# Editing a minibinder against a histidine kinase/HSP90-like ATPase domain

An exposed valine, flanked by acidic side chains, sits on a sheet in the target, a histidine kinase/HSP90-like ATPase domain-containing protein from Planctomycetota. A 69-residue minibinder covers this site with its first helix and a neighbouring strand. All structures and binding effects described here are computed, not measured.

Target: MSHHWIDPKACQSLAILVETVSCALLTQHSSPICVEVDVEPELPVPGDGEKIADLVRNMVGQAIEHMGSKGGELMITAVDSATGVELEIADSGPALEERHTTIPFAAAALGAKVRWQNCPQGGVAATVAFRPQAGASRMAA

Starting binder: MEVEFYLSKRDRRKILRIARRMLRRGETEPLEIPLESGNMEVTIYREGGRLVIEVFNPETDEAAVLVLR

A model of the two together, with the target as the first chain:
């Protein structure tokens, strides 16, 4: 008999990692937040799982904090592009001019680039661009 | 939605996910993405009140256009 649990260090699916970390954070908050995770299940974790879990926890945590007690909407997506995996954490909170954002230490450790931008329809999108992983710059051939 | 050449169901879903992200962020620059058919350049814009997604394969010079409302 074996016990199966999700350990961020051993997790190979970015979708599972993001869902697990986000769910843990949301159960600690009473704010009415509608969350959607749109990450392809087969997309691998783009680097060290523990550091990526720390990064995701920080970025989602910032989004939750900025939405405040009113809550709102949280959308988390990821795509694999020619330059690497790009994670997006978008929230319906106030514009960047009303926020204090910080780049997580884990982003530097991963060599990942983080940016925030106002969305034309309201809210803020945080984007994390991970470095390409060894041997994975294309899908075909 | 119209597709000018055959894309797999998985590729179409990925293109639509990318289009939603680009719209959310107001991005108009082409984005190169890996699909089952190869690396594609995806561009999204409005034309005549319609949302247009162009998918271009630079290796084959083939293109597909998806039109949404």
């Amino acid at each position: 008999m074996s016990h199966h649990w999700i350990d961020p260090k051993a997790c190979q699916s970015l979708a599972i990692l993001v869902e697990t970390v986000s769910c843990a954070l949301l159960t600690q908050h009473s704010s009415p937040i509608c969350v959607e995770v749109d990450v392809e299940p087969e997309l691998p974790v783009p680097g060290d799982g523990e550091k990526i879990a720390d990064l995701v926890r920080n970025m989602v945590g910032q989004a939750i904090e900025h939405m405040g007690s009113k809550g709102g909407e949280l959308m988390i997506t990821a795509v694999d592009s020619a330059t690497g995996v790009e994670l997006e954490i978008a929230d319906s909170g106030p514009a960047l001019e009303e926020r204090h954002t910080t780049i997580p230490f884990a982003a530097a450790a991963l060599g990942a680039k983080v940016r925030w931008q106002n969305c034309p329809q309201g809210g803020v999108a945080a984007t994390v661009a991970f470095r390409p992983q060894a041997g994975a710059s294309r899908m075909a051939a | 939605m119209e597709v000018e050449f055959y894309l797999s169901k998985r590729d179409r879903r990925k293109i639509l996910r990318i289009a939603r992200r680009m719209l959310r962020r107001g991005e108009t620059e082409p984005l190169e993405i890996p699909l089952e058919s190869g690396n594609m350049e995806v561009t999204i814009y409005r034309e005549g009140g319609r949302l247009v997604i162009e998918v271009f394969n630079p290796e084959t010079d083939e293109a597909a256009v998806l039109v949404l409302r």

Each variant is made from, and compared with, the parent, meaning the best design so far.

## R21Y

Binder R21, in the first helix, lies against target T77, V79 and E88, hydrogen-bonds to T77 and the E86 backbone, and forms a salt bridge with E86. The R21Y variant is predicted to underperform the parent. It has no reliable bound pose, but tyrosine cannot form the salt bridge, and its rigid ring may fit poorly.

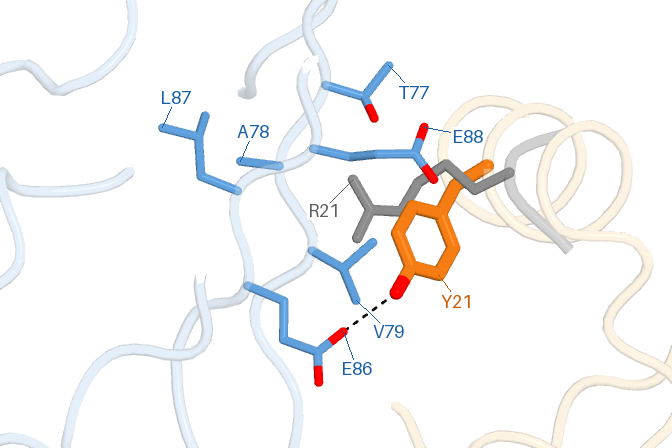
R21Y beside target T77, V79, E86 and E88, with the old side chain gray, the new one orange and target residues blue. Here and below, any dashes link polar atoms that lie close in one sampled model; the text goes by what most predictions agree on, which may be fewer bonds.

## I18R + R21M + P34K

In the binder's helix, I18 touches target V79, and R21 reaches T77, V79, E86 and E88. Binder P34, in the first strand, rests on target D80 and S81. Together, these edits greatly improve predicted binding, and the variant becomes the parent.

R18 keeps the V79 contact and takes over the salt bridge to E86, while M21 lies across T77, V79, E86 and E88. K34 adds a salt bridge and a backbone-to-backbone hydrogen bond with D80. Elsewhere, binder R10 and K14 gain salt bridges to target E42 and E40, and binder E27 loses its pairing with target R115. A flexible nonpolar residue among positive charges plausibly suits a valine among acids, though no single edit can be credited.

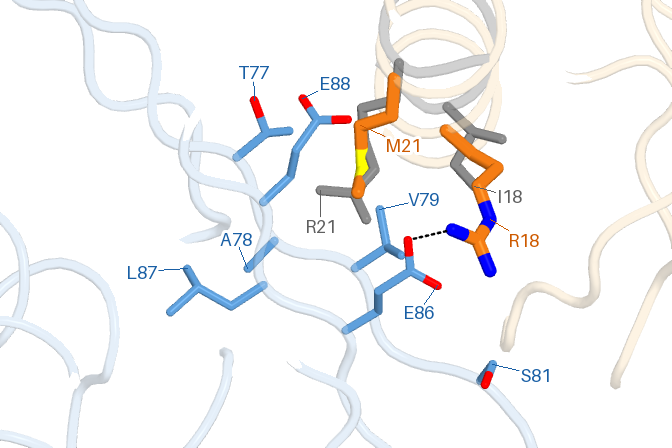
R21M and I18R beside target T77, V79, E86 and E88.

## I15V

Binder I15, in the helix, makes no lasting target contact. Carrying I15V, the binder is predicted to bind worse than the parent. Valine makes none either, but the salt bridges from binder K14 and R18 to target E40 and E86 disappear. The smaller side chain may shift how the helix sits.

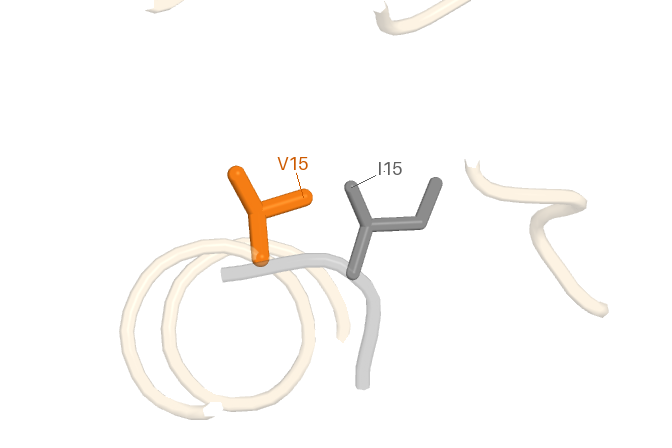
I15V, with no target residue close enough to draw.

## R18P

Binder R18 leans on target V79 and pairs with E86. With R18P, the binder is expected to bind far less tightly. No dependable pose emerges. Proline removes the charge and lacks the backbone NH needed for helical hydrogen bonding, so it probably distorts the helix too.

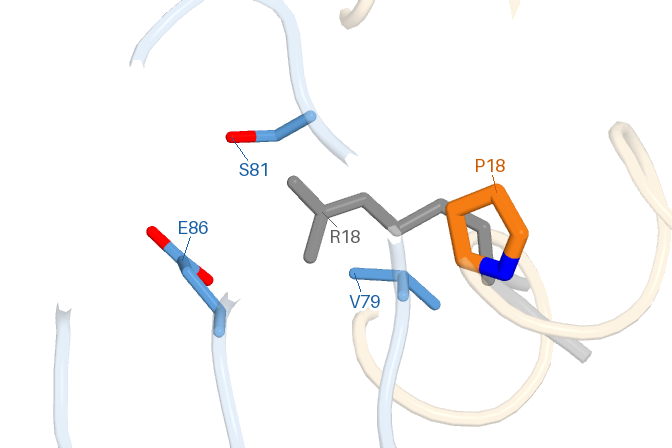
R18P beside target V79, S81 and E86.

## M21K + E32L + K34L

Binder M21 covers the patch around target V79. On the binder's first strand, E32 grazes the target's S81–T83 loop and K34 holds target D80. In the prediction, this variant's binding is severely impaired. Its placement is uncertain. Burying a lysine charge and giving up the D80 salt bridge could both be costly, but the edits cannot be judged separately.

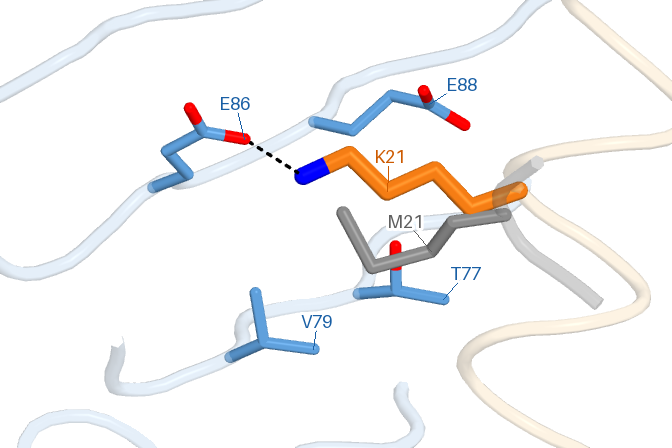
M21K beside target T77, V79, E86 and E88.

## R17Y + R18H + R25K

These binder helix arginines all pair with target acids: R17 with D38, R18 with E86, and R25 with E86 and E88. R25 also reaches target Q117, A125 and T127. Under these edits, predicted affinity moves sharply downward. No trustworthy pose results. Tyrosine and mostly neutral histidine remove charge, while lysine offers fewer hydrogen bonds than arginine; any of these may contribute.

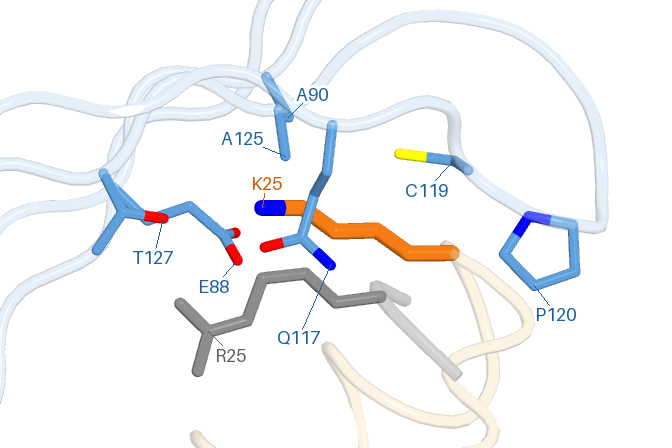
R25K beside target E88, Q117, A125 and T127.

## I33S

Binder I33, in the first strand, only brushes target D80 and S81. The I33S variant is predicted to underperform the parent by a wide margin. It cannot be placed reliably, and such faint contacts do not explain the loss. Isoleucine favors strands and may support the binder's own fold.

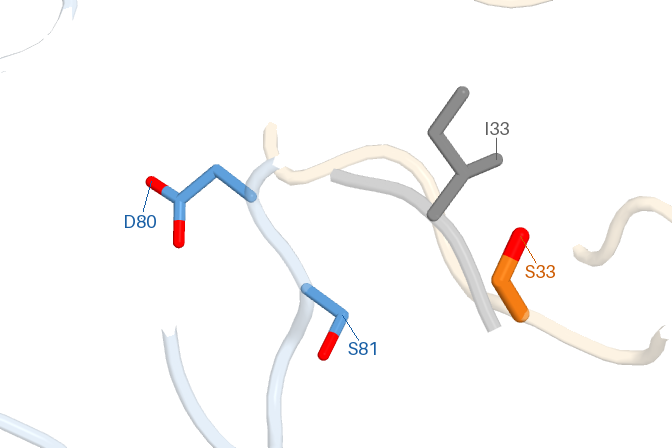
I33S beside target D80 and S81.

## R24K

Binder R24, late in the helix, touches target M75 and A90 and forms a salt bridge with E88. R24K greatly reduces modelled binding. Lysine contacts target A90 and C119 but misses M75 and E88, suggesting that charge is insufficient without arginine's reach and broad tip.

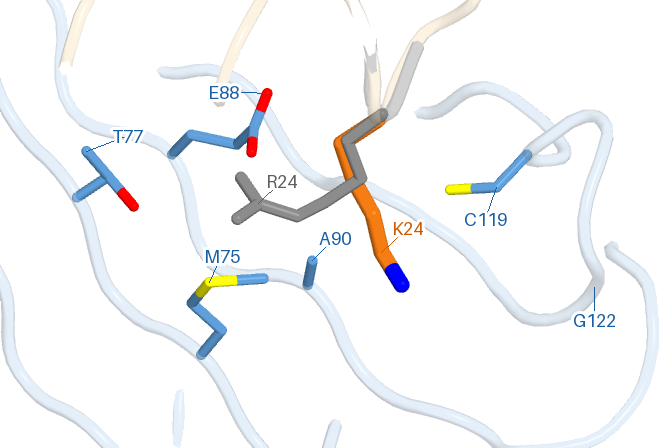
R24K beside target M75, E88, A90 and C119.

## E32N

Binder E32 skims target S81, A82 and T83. Carrying E32N, the binder is predicted to bind worse than the parent. Asparagine makes no persistent target contact, so it apparently gives up a faint interaction without replacing it.

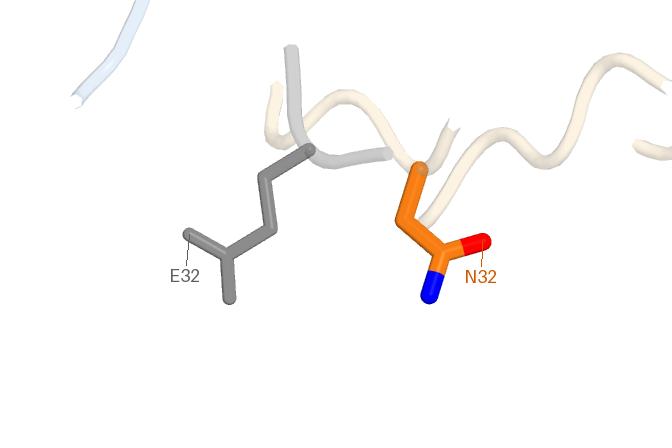
E32N, with no target residue near enough to show.

## R18M

Binder R18 spans target V79 and E86. With R18M, the binder is expected to bind less tightly. Methionine still touches V79 but cannot pair with E86, which suggests that the salt bridge matters.

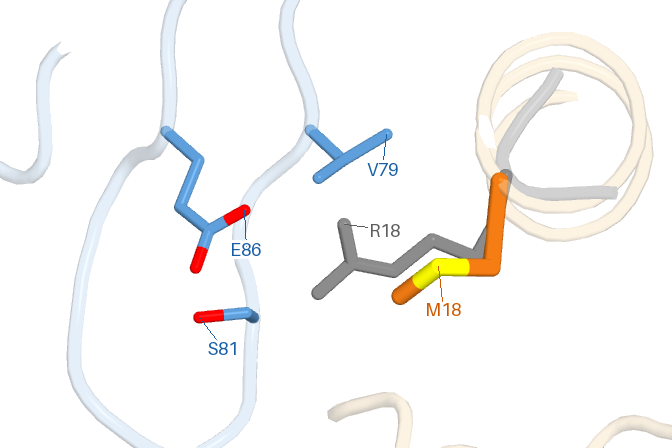
R18M beside target V79, S81 and E86.

## R24L

Binder R24 combines contact with target M75 and A90 with a salt bridge to E88. Computed binding of the R24L variant is heavily impaired. No clear pose is found; leucine is probably too short, and it offers E88 no charge.

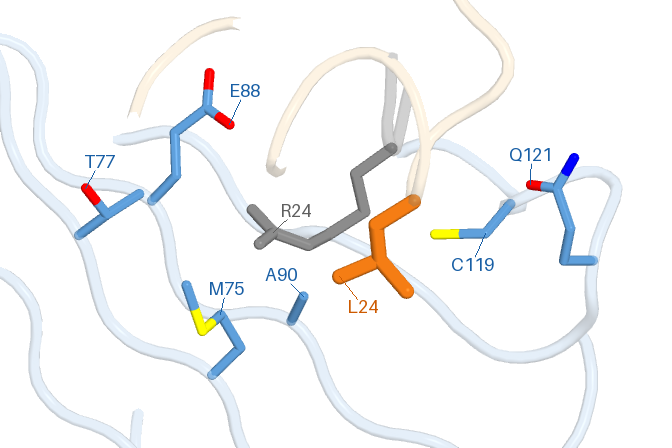
R24L beside target M75, E88 and A90.

## R18K

Binder R18 meets both the nonpolar V79 and the acidic E86 of the target. Under R18K, predicted affinity moves downward. Lysine keeps the salt bridge but leaves V79, and binder K34 loses its backbone hydrogen bond to target D80. Taken with R18M, this suggests that arginine is favored because it packs and pairs at once.

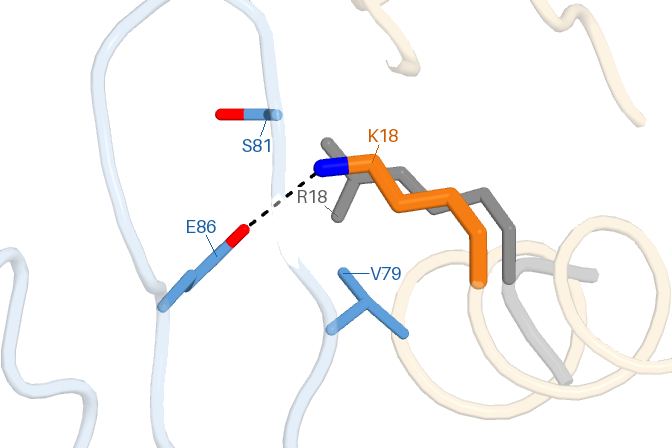
R18K beside target V79, S81 and E86.

## E32Q

Binder E32 lies at the fringe of the target's S81–T83 loop. The E32Q variant is predicted to underperform the parent. Glutamine finds no stable partner, and binder K14 and R18 lose their salt bridges to target E40 and E86. The local contacts do not explain these distant changes.

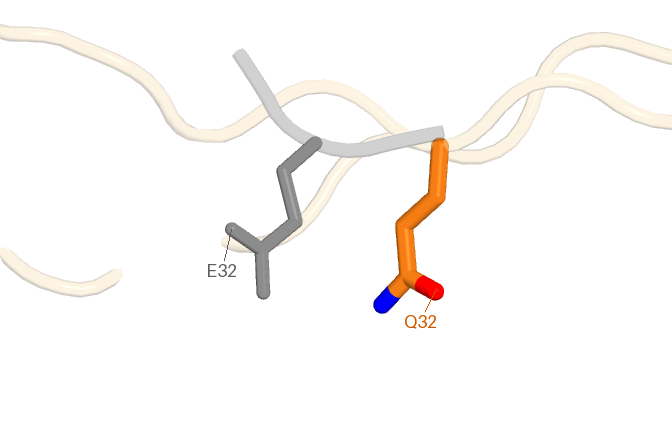
E32Q, with no target residue within drawing range.

## R17N

Binder R17 stretches over target D38, E40, T77 and V79, engaging both the charge and the backbone of D38. R17N sharply reduces predicted binding. Asparagine retains only T77, and binder R10 loses its salt bridge to target E42. A short, neutral side chain seems unable to span these strands.

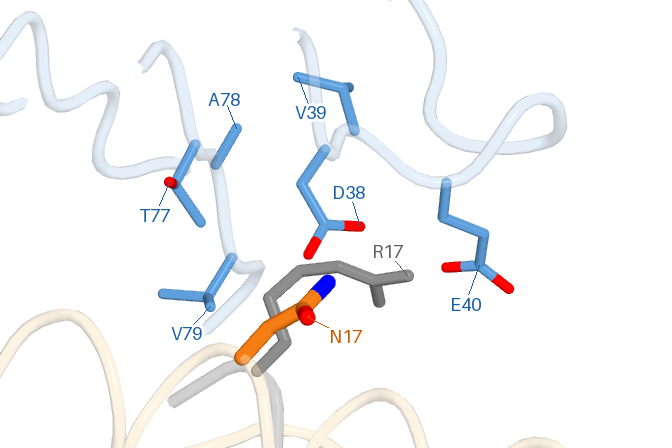
R17N beside target D38, E40, T77 and V79.

## E32S

Binder E32 makes only glancing contact with target S81, A82 and T83. Carrying E32S, the binder is predicted to bind better, and it becomes the parent. Serine hydrogen-bonds to S81 and the A82 backbone. Since asparagine and glutamine both fare worse, the gain probably comes from a small, well-placed hydroxyl more than from removing charge.

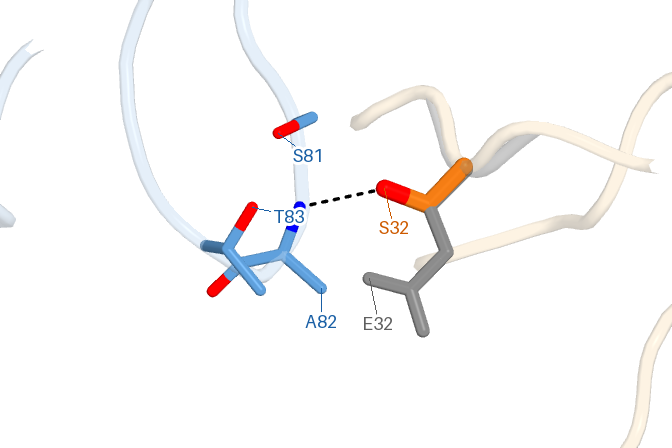
E32S beside target S81, A82 and T83.

## N39I

Binder N39, in the second strand, rests against target A82. With N39I, the binder is expected to bind more tightly, and the edit is kept. Isoleucine also touches A82, and binder I33 now settles against target V79. A nonpolar, strand-favoring residue may suit alanine's methyl group and steady the binder's sheet.

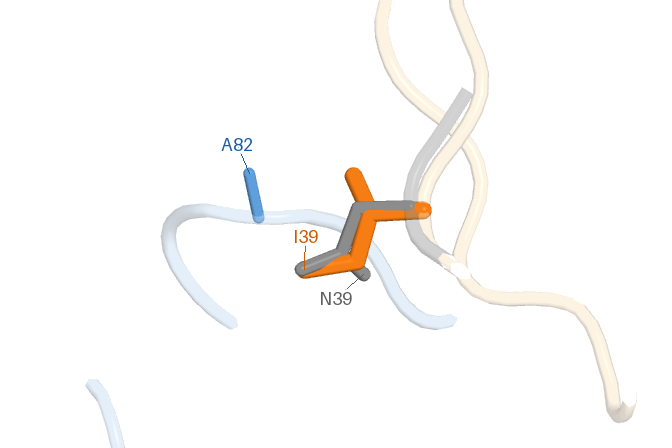
N39I beside target A82.

## What the target wants

The best design carries I18R + R21M + E32S + P34K + N39I and is predicted to bind far better than the starting binder.

Final binder: MEVEFYLSKRDRRKILRRARMMLRRGETEPLSIKLESGIMEVTIYREGGRLVIEVFNPETDEAAVLVLR

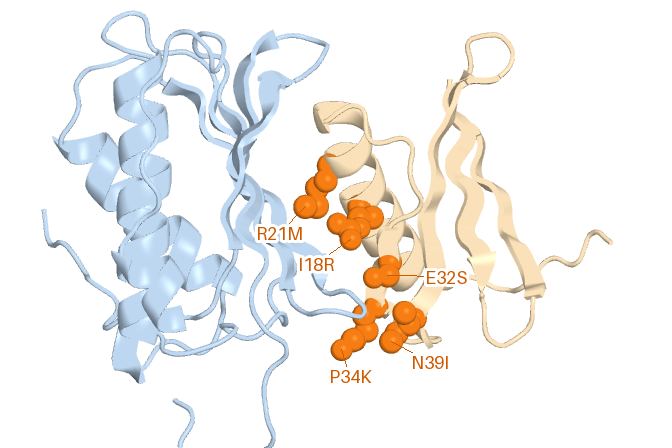
The final complex, with the target pale blue, the binder pale orange and side chains that differ from the start as orange spheres.

The predictions favor a helix whose arginines both lie along the sheet and pair with its acids: binder R17 with target D38, R18 with E86, and R24 with E88. They also favor binder M21 over target V79, R25 beside E88 and K34 against D80, although support for those comes from combined edits. Near target A82, they prefer a small hydroxyl at binder position 32 and a branched nonpolar side chain at 39.

The predictions disfavor shortening or neutralizing the binder's arginines at 17, 18 and 24, including lysine at 18 or 24 and especially proline within the helix. They also argue against tyrosine at 21, amides at 32, and shrinking I15 or I33, which appear to matter beyond their direct contact with the target.